Mutations in an antibody Fv against a Corynebacterium HNH domain-containing protein

Target, an HNH domain-containing protein from Corynebacterium: MGRRKKMPVEVARVVGDRAAGRCEAMVFPVCTGGAEQLHHRKYRSRGGEHTVTNLVFICKACHDWAHAHPKESAEIGLSVHTWQEPGEVPVAYRGRPAVLDDAGGVTYSIMEG

Starting Fv, numbered sequentially along each chain: VH: QITLKESGPTLVKPTQTLTLTCTFSGFSLSTINVAVSWIRQPPGKALEWLASIYWNDRTYNNPSLKSRLTVTKDTSKNQVVLTMTNMDPVDTATYYCARMARDPDTYEITAVWGQGTLVTVSS VL: DIQMTQSPSSLSTSVGDRVTITCRASQGINKNVAWYQQKPGKAPKLLIYAASNLASGVASRFSGSGSGTDFTFTISSLQPEDVATYFCQQNYNQHLTFGQGTKLEIK

Co-folded model of the target and the binder:
């Protein structure tokens, strides 16, 4: 039989609301704008789960880029290592380092532009 | 008003090193989702991307020229510098710097180019 | 690197005509194509980004379409001020690549 349930409805809704239709990665210049695919920062093959902190809703171009650039993706938190907890690893959230929480919150670094 | 201006020598001898400075105003290269790129165009020919430097200090060089190119920035002076070694007459071109950015709210891409500077490589 | 092959290399047509220029990528690049206009002696101007989005302040007679490997740029009704060279450019990664250009002239 297949795997256990794929994506909890509540998780997908919270992530969708956080993204608000816009790519959450915005890899420059690659991003095409829209939220199209759910990306697991800790890959399912590495034990990644369907959680709000592990998922980012990104465009296909950013998703392709993240898979093709594993070193840079890890450096900006679009991928995380097996020993890391996604909620503790900053991600370049639309270009700004941020930590995600289980309630759909985004906490940015103090750095001002 | 965003502006960029290329400056440097207009005549360079073969084998010399070219150094071009892009001085800009109206933006900071510390601003996220901003990059400054160097692009050249030989007279009557196609545009060729040379190198880019991003707000997060990442740099990318055209792989066909990678060993010849260095790009650096000085955010406090609003400058980006291109260094290109071992110049040859085939490198004669107009050299542009350009700001490329994505608005995080509207997703609009903007590209603002300098006027360009012609660099001639001859003895 | 991703190569962009642009066609035709030159085109001569009349005011009011529909103009079509194509660009083919050496691999799938989603919608990651921009189109630039360059008038003689001037820097390029961005017209279209993400294959089909009109840049701010650009006339509505310009349009773009395509995804994957095949992209099209169109001027619906050619105007005298549209005499220029047009370039496509990929941004599927940070190694930007331009097409060879299409010189557009008015007959």
């Amino acid at each position: 039989m297949g795997r256990r349930k794929k994506m909890p409805v509540e998780v997908a809704r919270v992530v969708g609301d956080r993204a608000a239709g816009r790519c959450e990665a915005m890899v420059f210049p690659v991003c095409t704008g829209g939220a199209e695919q759910l990306h697991h920062r800790k890959y399912r093959s590495r034990g990644g789960e369907h959680t709000v902190t592990n998922l980012v809703f990104i465009c296909k171009a950013c998703h392709d880029w993240a898979h093709a650039h594993p070193k840079e993706s890890a450096e900006i938190g679009l991928s995380v290592h097996t020993w890391q907890e996604p909620g503790e690893v900053p991600v370049a959230y639309r270009g700004r380092p941020a930590v995600l929480d289980d309630a759909g919150g985004v906490t940015y670094s103090i750095m001002e532009g | 008003q965003i502006t960029l201006k290329e400056s440097g020598p207009t005549l360079v001898k073969p084998t010399q090193t070219l150094t071009l400075t892009c001085t800009f105003s109206g933006f900071s290269l510390s601003t996220i989702n901003v990059a400054v790129s160097w692009i050249r165009q030989p007279p009557g020919k196609a545009l060729e991307w040379l190198a880019s430097i991003y707000w997060n200090d990442r740099t990318y060089n055209n792989p066909s020229l990678k060993s010849r190119l260095t790009v650096t920035k000085d955010t406090s002076k609003n400058q980006v510098v291109l260094t290109m070694t071992n110049m040859d007459p085939v490198d004669t071109a107009t050299y542009y710097c350009a700001r490329m950015a994505r608005d995080p709210d509207t997703y609009e891409i903007t590209a603002v180019w300098g006027q360009g500077t012609l660099v001639t490589v001859s003895s | 690197d991703i190569q962009m092959t642009q066609s035709p290399s030159s085109l001569s047509t009349s005011v009011g005509d529909r103009v079509t220029i194509t660009c083919r990528a050496s691999q799938g690049i989603n919608k990651n194509v921009a189109w630039y206009q360059q008038k003689p002696g001037k820097a390029p101007k961005l017209l279209i980004y993400a294959a089909s989005n009109l840049a701010s302040g650009v006339a509505s007679r310009f349009s773009g379409s395509g995804s994957g490997t095949d992209f099209t740029f169109t001027i619906s009704s050619l105007q005298p001020e549209d005499v220029a060279t047009y370039f496509c450019q990929q941004n599927y990664n940070q190694h930007l690549t331009f097409g060879q250009g299409t010189k557009l002239e008015i007959k």

The structures and binding effects described here may be plausible, but all are computed rather than measured.

1. The first trial makes heavy-chain I109Y in CDR-H3, and predicted affinity increases over the starting design. The isoleucine only grazes target F28, a loop residue, whereas the tyrosine rests against it. Nearby, heavy-chain Y107 gains contact with target C31 and a hydrogen bond to target R94, and heavy-chain N33 meets target M26, although heavy-chain Y54 loses target P29. The larger ring probably fills space beside the target phenylalanine. This variant becomes the current lead.

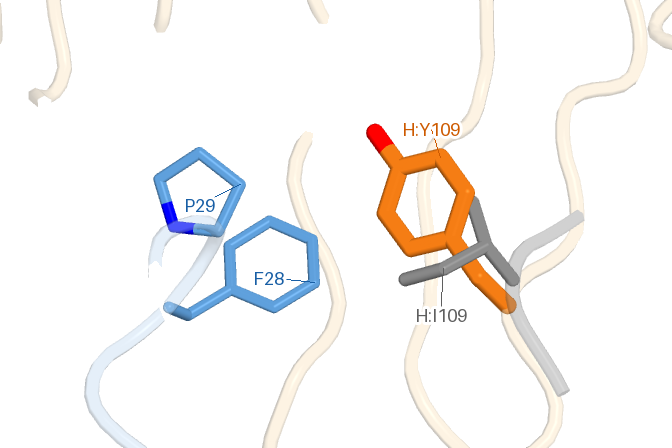
Heavy-chain I109Y beside target F28 and P29, with the old side chain in gray, the new one in orange and target residues in blue. Dashes in these pictures mark polar contacts in a single prediction; some don't hold up in repeat predictions, and the text doesn't count them.

2. Light-chain Y92M, in CDR-L3, leaves predicted affinity about the same. The tyrosine lies against D64 on a target helix and hydrogen-bonds to it. Methionine gives up both interactions and touches target V30 and A61 instead, while light-chain N30 also reaches target A61. New nonpolar contact seems to offset the lost polar one. The current lead keeps its tyrosine.

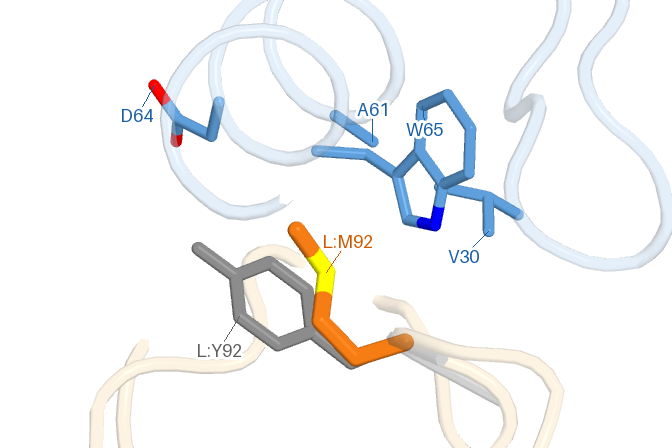
Light-chain Y92M with target V30, A61, D64 and W65.

3. With light-chain N32Y, in CDR-L1, predicted affinity decreases sharply. The asparagine hydrogen-bonds to the backbone of target V30. The mutant yields no reliable model of the complex, so its contacts cannot be described. A reasonable inference is that a bulky ring cannot replace a small amide so close to the target backbone. The mutation is dropped.

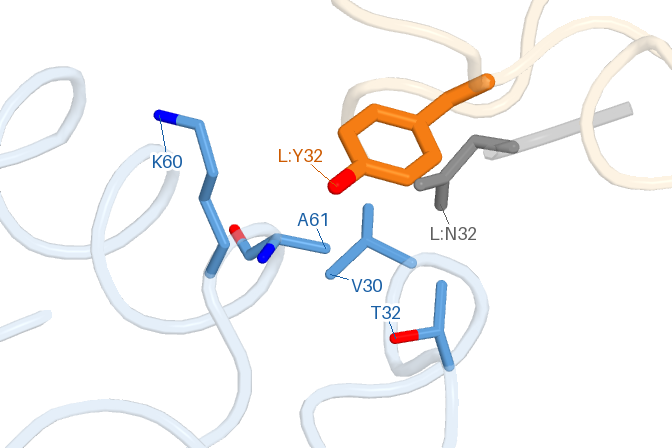
Light-chain N32Y with target V30, T32, K60 and A61.

4. This trial tests heavy-chain T106A in CDR-H3, and predicted affinity decreases. Neither residue makes lasting contact with the target, so the effect appears indirect. Heavy-chain N33 and R102 both lose target M26, heavy-chain Y107 trades its hydrogen bond to the target C23 backbone for one to target R22, and heavy-chain Y54 regains target P29. Threonine may help hold the loop in shape, though the contacts do not establish this. It stays in the current lead.

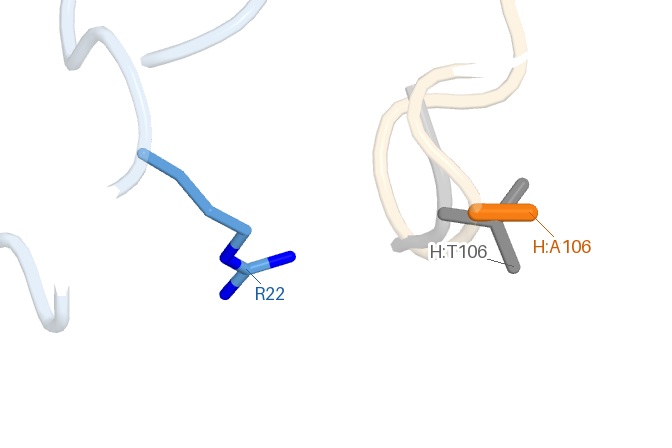
Heavy-chain T106A with target R22.

5. Heavy-chain R102M, also in CDR-H3, increases predicted affinity. Arginine lies against target M26 and F28 and hydrogen-bonds to the backbone of target C31. Methionine loses that bond but packs against all three residues. Around it, heavy-chain N33 shifts from target M26 to F28 and loses a hydrogen bond to the target R94 backbone, heavy-chain Y54 picks up target P29, and heavy-chain M100 leaves target F28. This largely hydrophobic patch probably suits a flexible, uncharged side chain better than a charged one. The current lead is now heavy-chain I109Y+R102M.

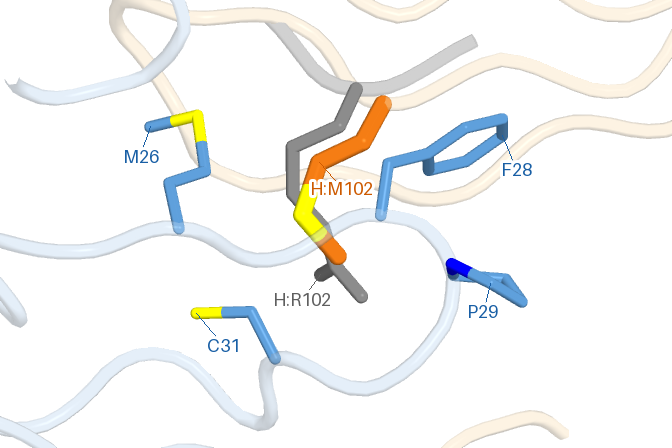
Heavy-chain R102M with target M26, F28, P29 and C31.

6. After heavy-chain D57G, in CDR-H2, predicted affinity is essentially unchanged. Neither aspartate nor glycine engages the target consistently, and no other contact changes. The side chain appears to matter little to the interface, and the mutation is not carried forward.

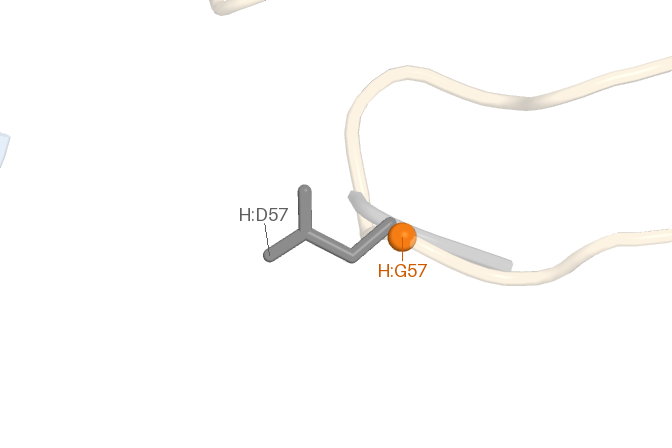
Heavy-chain D57G, with no target residue close enough to be drawn.

7. Heavy-chain I32Q, in CDR-H1, makes no clear difference to predicted affinity. Isoleucine touches target G95 and the strand residue R96, while glutamine keeps only the latter. Heavy-chain N33 exchanges its contact with target F28 for a hydrogen bond to the target R94 backbone, and heavy-chain R58 and M100 gain packing against target E72 and F28, respectively. These small changes seem to cancel, and the current lead stands.

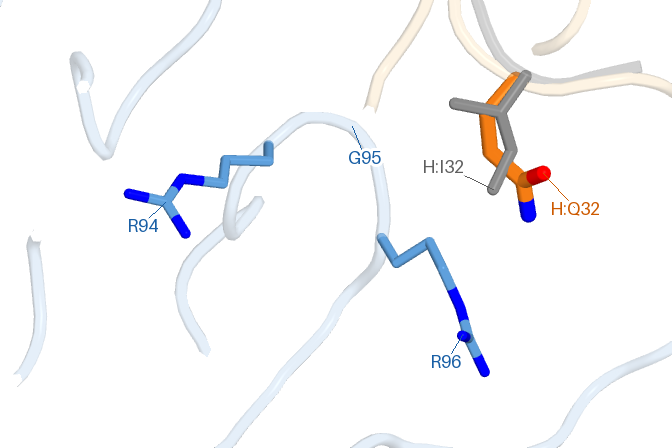
Heavy-chain I32Q with target R94, G95 and R96.

8. The mutation here is heavy-chain Y54I, in CDR-H2, and predicted affinity decreases greatly. Tyrosine covers target F28 and P29, but isoleucine holds no stable contact, and neighboring heavy-chain W55 loses target F28 as well. Heavy-chain N33 moves from target F28 to M26, and added packing by heavy-chain R58 and M100 does not compensate. Aromatic rings sit well against phenylalanine and proline, and the shorter, branched isoleucine probably lacks the reach and flat face to do so. Tyrosine is retained.

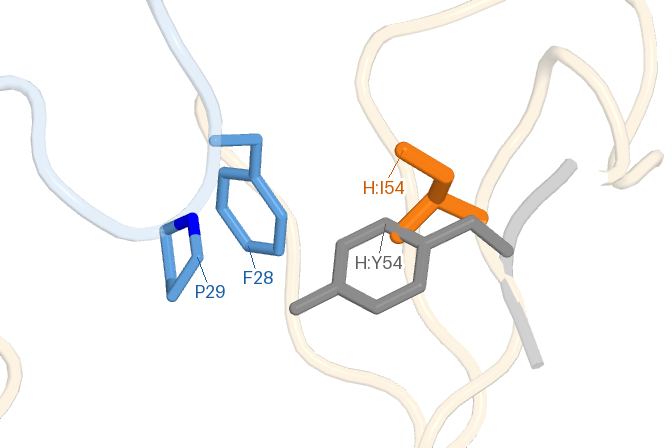
Heavy-chain Y54I with target F28 and P29.

9. Back in CDR-H1, heavy-chain I32F leaves predicted affinity level with the current lead. Phenylalanine keeps target R96, loses G95 and reaches E112 and G113 at the end of the target chain. The surrounding contacts shift just as they do with glutamine. Since aliphatic, polar and aromatic residues fare alike, this position looks tolerant, and touching more of the target need not help. The mutation is not kept.

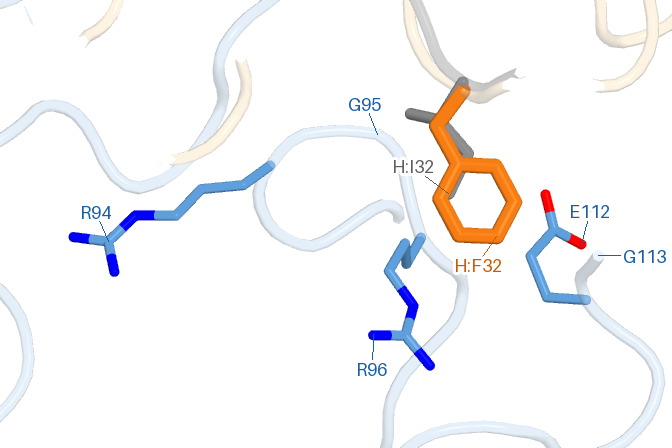
Heavy-chain I32F with target R94, G95, R96, E112 and G113.

10. Heavy-chain Y60S, in CDR-H2, brings a large decrease in predicted affinity. Tyrosine both packs against and hydrogen-bonds to E72 on a target helix, and serine does neither. The losses spread: heavy-chain W55 leaves target G95, light-chain N91 stops packing against target P29, and light-chain Q94 loses its hydrogen bond to target W65. Serine also has a hydroxyl, but the ring is apparently needed to carry that group to the glutamate and may help seat both chains. The current lead is unchanged.

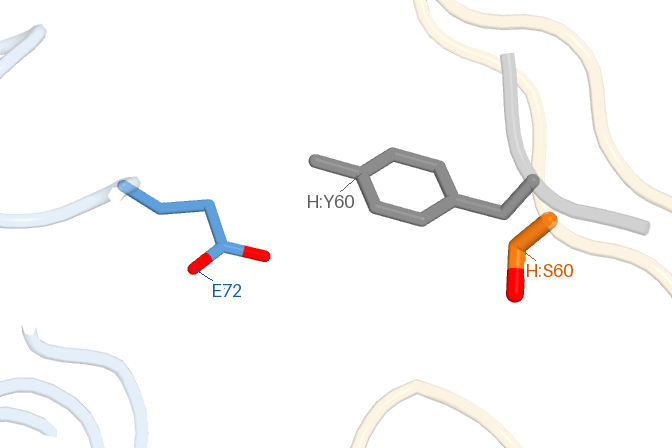
Heavy-chain Y60S with target E72.

11. With heavy-chain Y109F, in CDR-H3, predicted affinity holds steady. Phenylalanine rests against target F28 as tyrosine does, and the other contacts are unaffected. This suggests that the ring, rather than the hydroxyl, accounts for the gain in trial 1. The current lead keeps tyrosine.

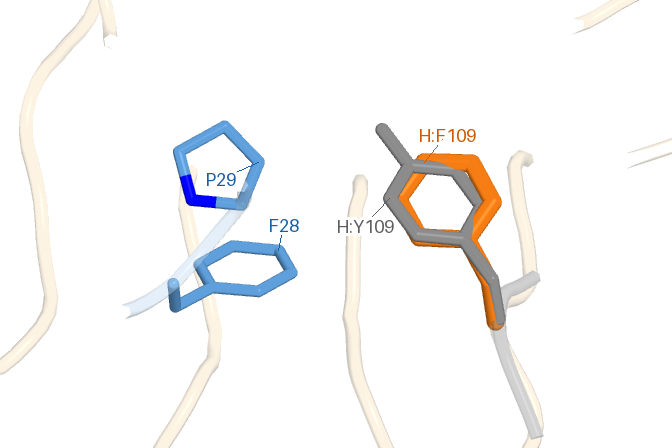
Heavy-chain Y109F with target F28 and P29.

12. Heavy-chain N33G, in CDR-H1, gives roughly the same predicted affinity. Asparagine contacts target F28, whereas glycine only brushes target M26 and F28. Heavy-chain R58 gains packing against target E72. The asparagine, which changes partners from one variant to another, probably contributes little. The mutation is set aside.

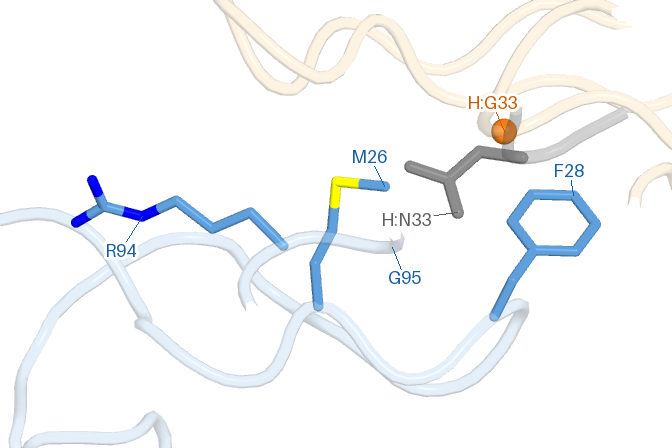
Heavy-chain N33G with target M26, F28, R94 and G95.

13. This trial makes light-chain N91H in CDR-L3, and predicted affinity increases. Histidine preserves the asparagine's hydrogen bond to the backbone of target P29, though not its packing against that residue. The new contacts appear on the other chain, where heavy-chain Y109 now touches target P29 and hydrogen-bonds to the backbones of target P29 and C31. Histidine may help position the tyrosine against the target loop. The mutation joins heavy-chain I109Y+R102M in the current lead.

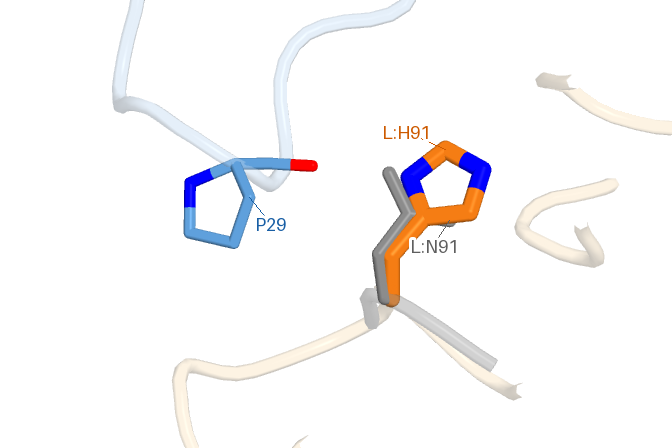
Light-chain N91H with target P29.

14. Light-chain N32L, in CDR-L1, decreases predicted affinity. Leucine is close to asparagine in size and still touches target V30, but its side chain cannot hydrogen-bond to the backbone there. Hydrogen bonds from heavy-chain Y107 to target R94 and from light-chain Y92 to target D64 also disappear. Light-chain H91 gains packing against target P29 and light-chain Q94 bonds to the target F28 backbone, without making up the difference. Together with trial 3, this suggests that both compact size and the amide matter. Asparagine stays.

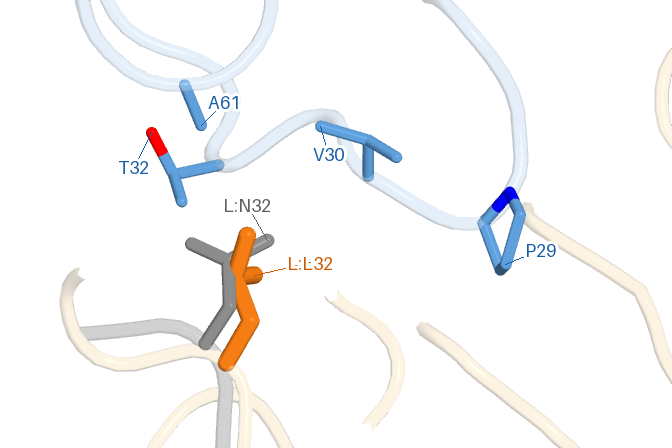
Light-chain N32L with target P29, V30, T32 and A61.

15. With light-chain H91M, in CDR-L3, predicted affinity decreases. Methionine lies against target P29 but loses the histidine's backbone hydrogen bond. Heavy-chain Y109 also loses its packing and hydrogen bond with that proline, and heavy-chain P104 leaves target M26. Heavy-chain A35 and M100 gain contact with target F28, as does heavy-chain Y107 with target C23, but the polar network around the proline appears to be worth more. Histidine is retained.

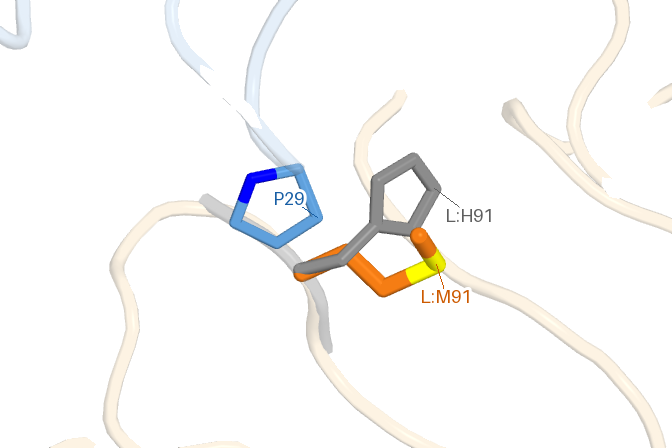
Light-chain H91M with target P29.

The best design of the series combines heavy-chain I109Y+R102M with light-chain N91H. Its interface is modelled with confidence, and its predicted affinity is far higher than that of the starting Fv.

Final Fv: VH: QITLKESGPTLVKPTQTLTLTCTFSGFSLSTINVAVSWIRQPPGKALEWLASIYWNDRTYNNPSLKSRLTVTKDTSKNQVVLTMTNMDPVDTATYYCARMAMDPDTYEYTAVWGQGTLVTVSS VL: DIQMTQSPSSLSTSVGDRVTITCRASQGINKNVAWYQQKPGKAPKLLIYAASNLASGVASRFSGSGSGTDFTFTISSLQPEDVATYFCQQHYNQHLTFGQGTKLEIK

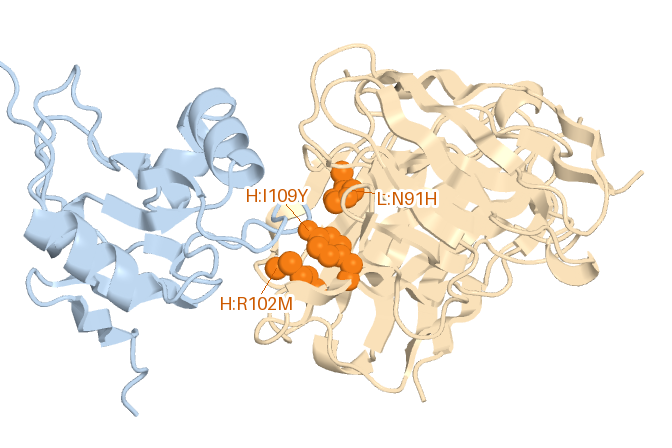
The whole final complex, with the target in pale blue, the binder in pale orange and the side chains that differ from the start as orange spheres.

Against this target, the predictions favor a binder that covers the hydrophobic side chains of the target loop from M26 to G33 while hydrogen-bonding to its backbone. For the covering, they favor aromatic rings at heavy-chain 54 and 109 around target F28 and P29, and methionine over arginine at heavy-chain 102. For the backbone bonds, they favor asparagine at light-chain 32 and histidine at light-chain 91. Phenylalanine matches tyrosine at heavy-chain 109 alongside light-chain N91, but it is untested with the histidine, where the tyrosine makes additional hydrogen bonds.

Beyond that loop, the predictions favor tyrosine at heavy-chain 60 to reach target E72, and threonine over alanine at heavy-chain 106 despite its lack of steady contact. The final model also has heavy-chain R58 forming salt bridges with target E72 and E75, heavy-chain Y107 spanning target R22, M26 and R94, and light-chain Q94 bonding to target W65, though no trial mutates these. Heavy-chain 32, 33 and 57 and light-chain 92 tolerate the substitutions tried. The changes to avoid are smaller, nonaromatic residues at heavy-chain 54 or 60, a bulky ring at light-chain 32, and nonpolar replacements for the light-chain side chains at 32 and 91 that bond to the target backbone.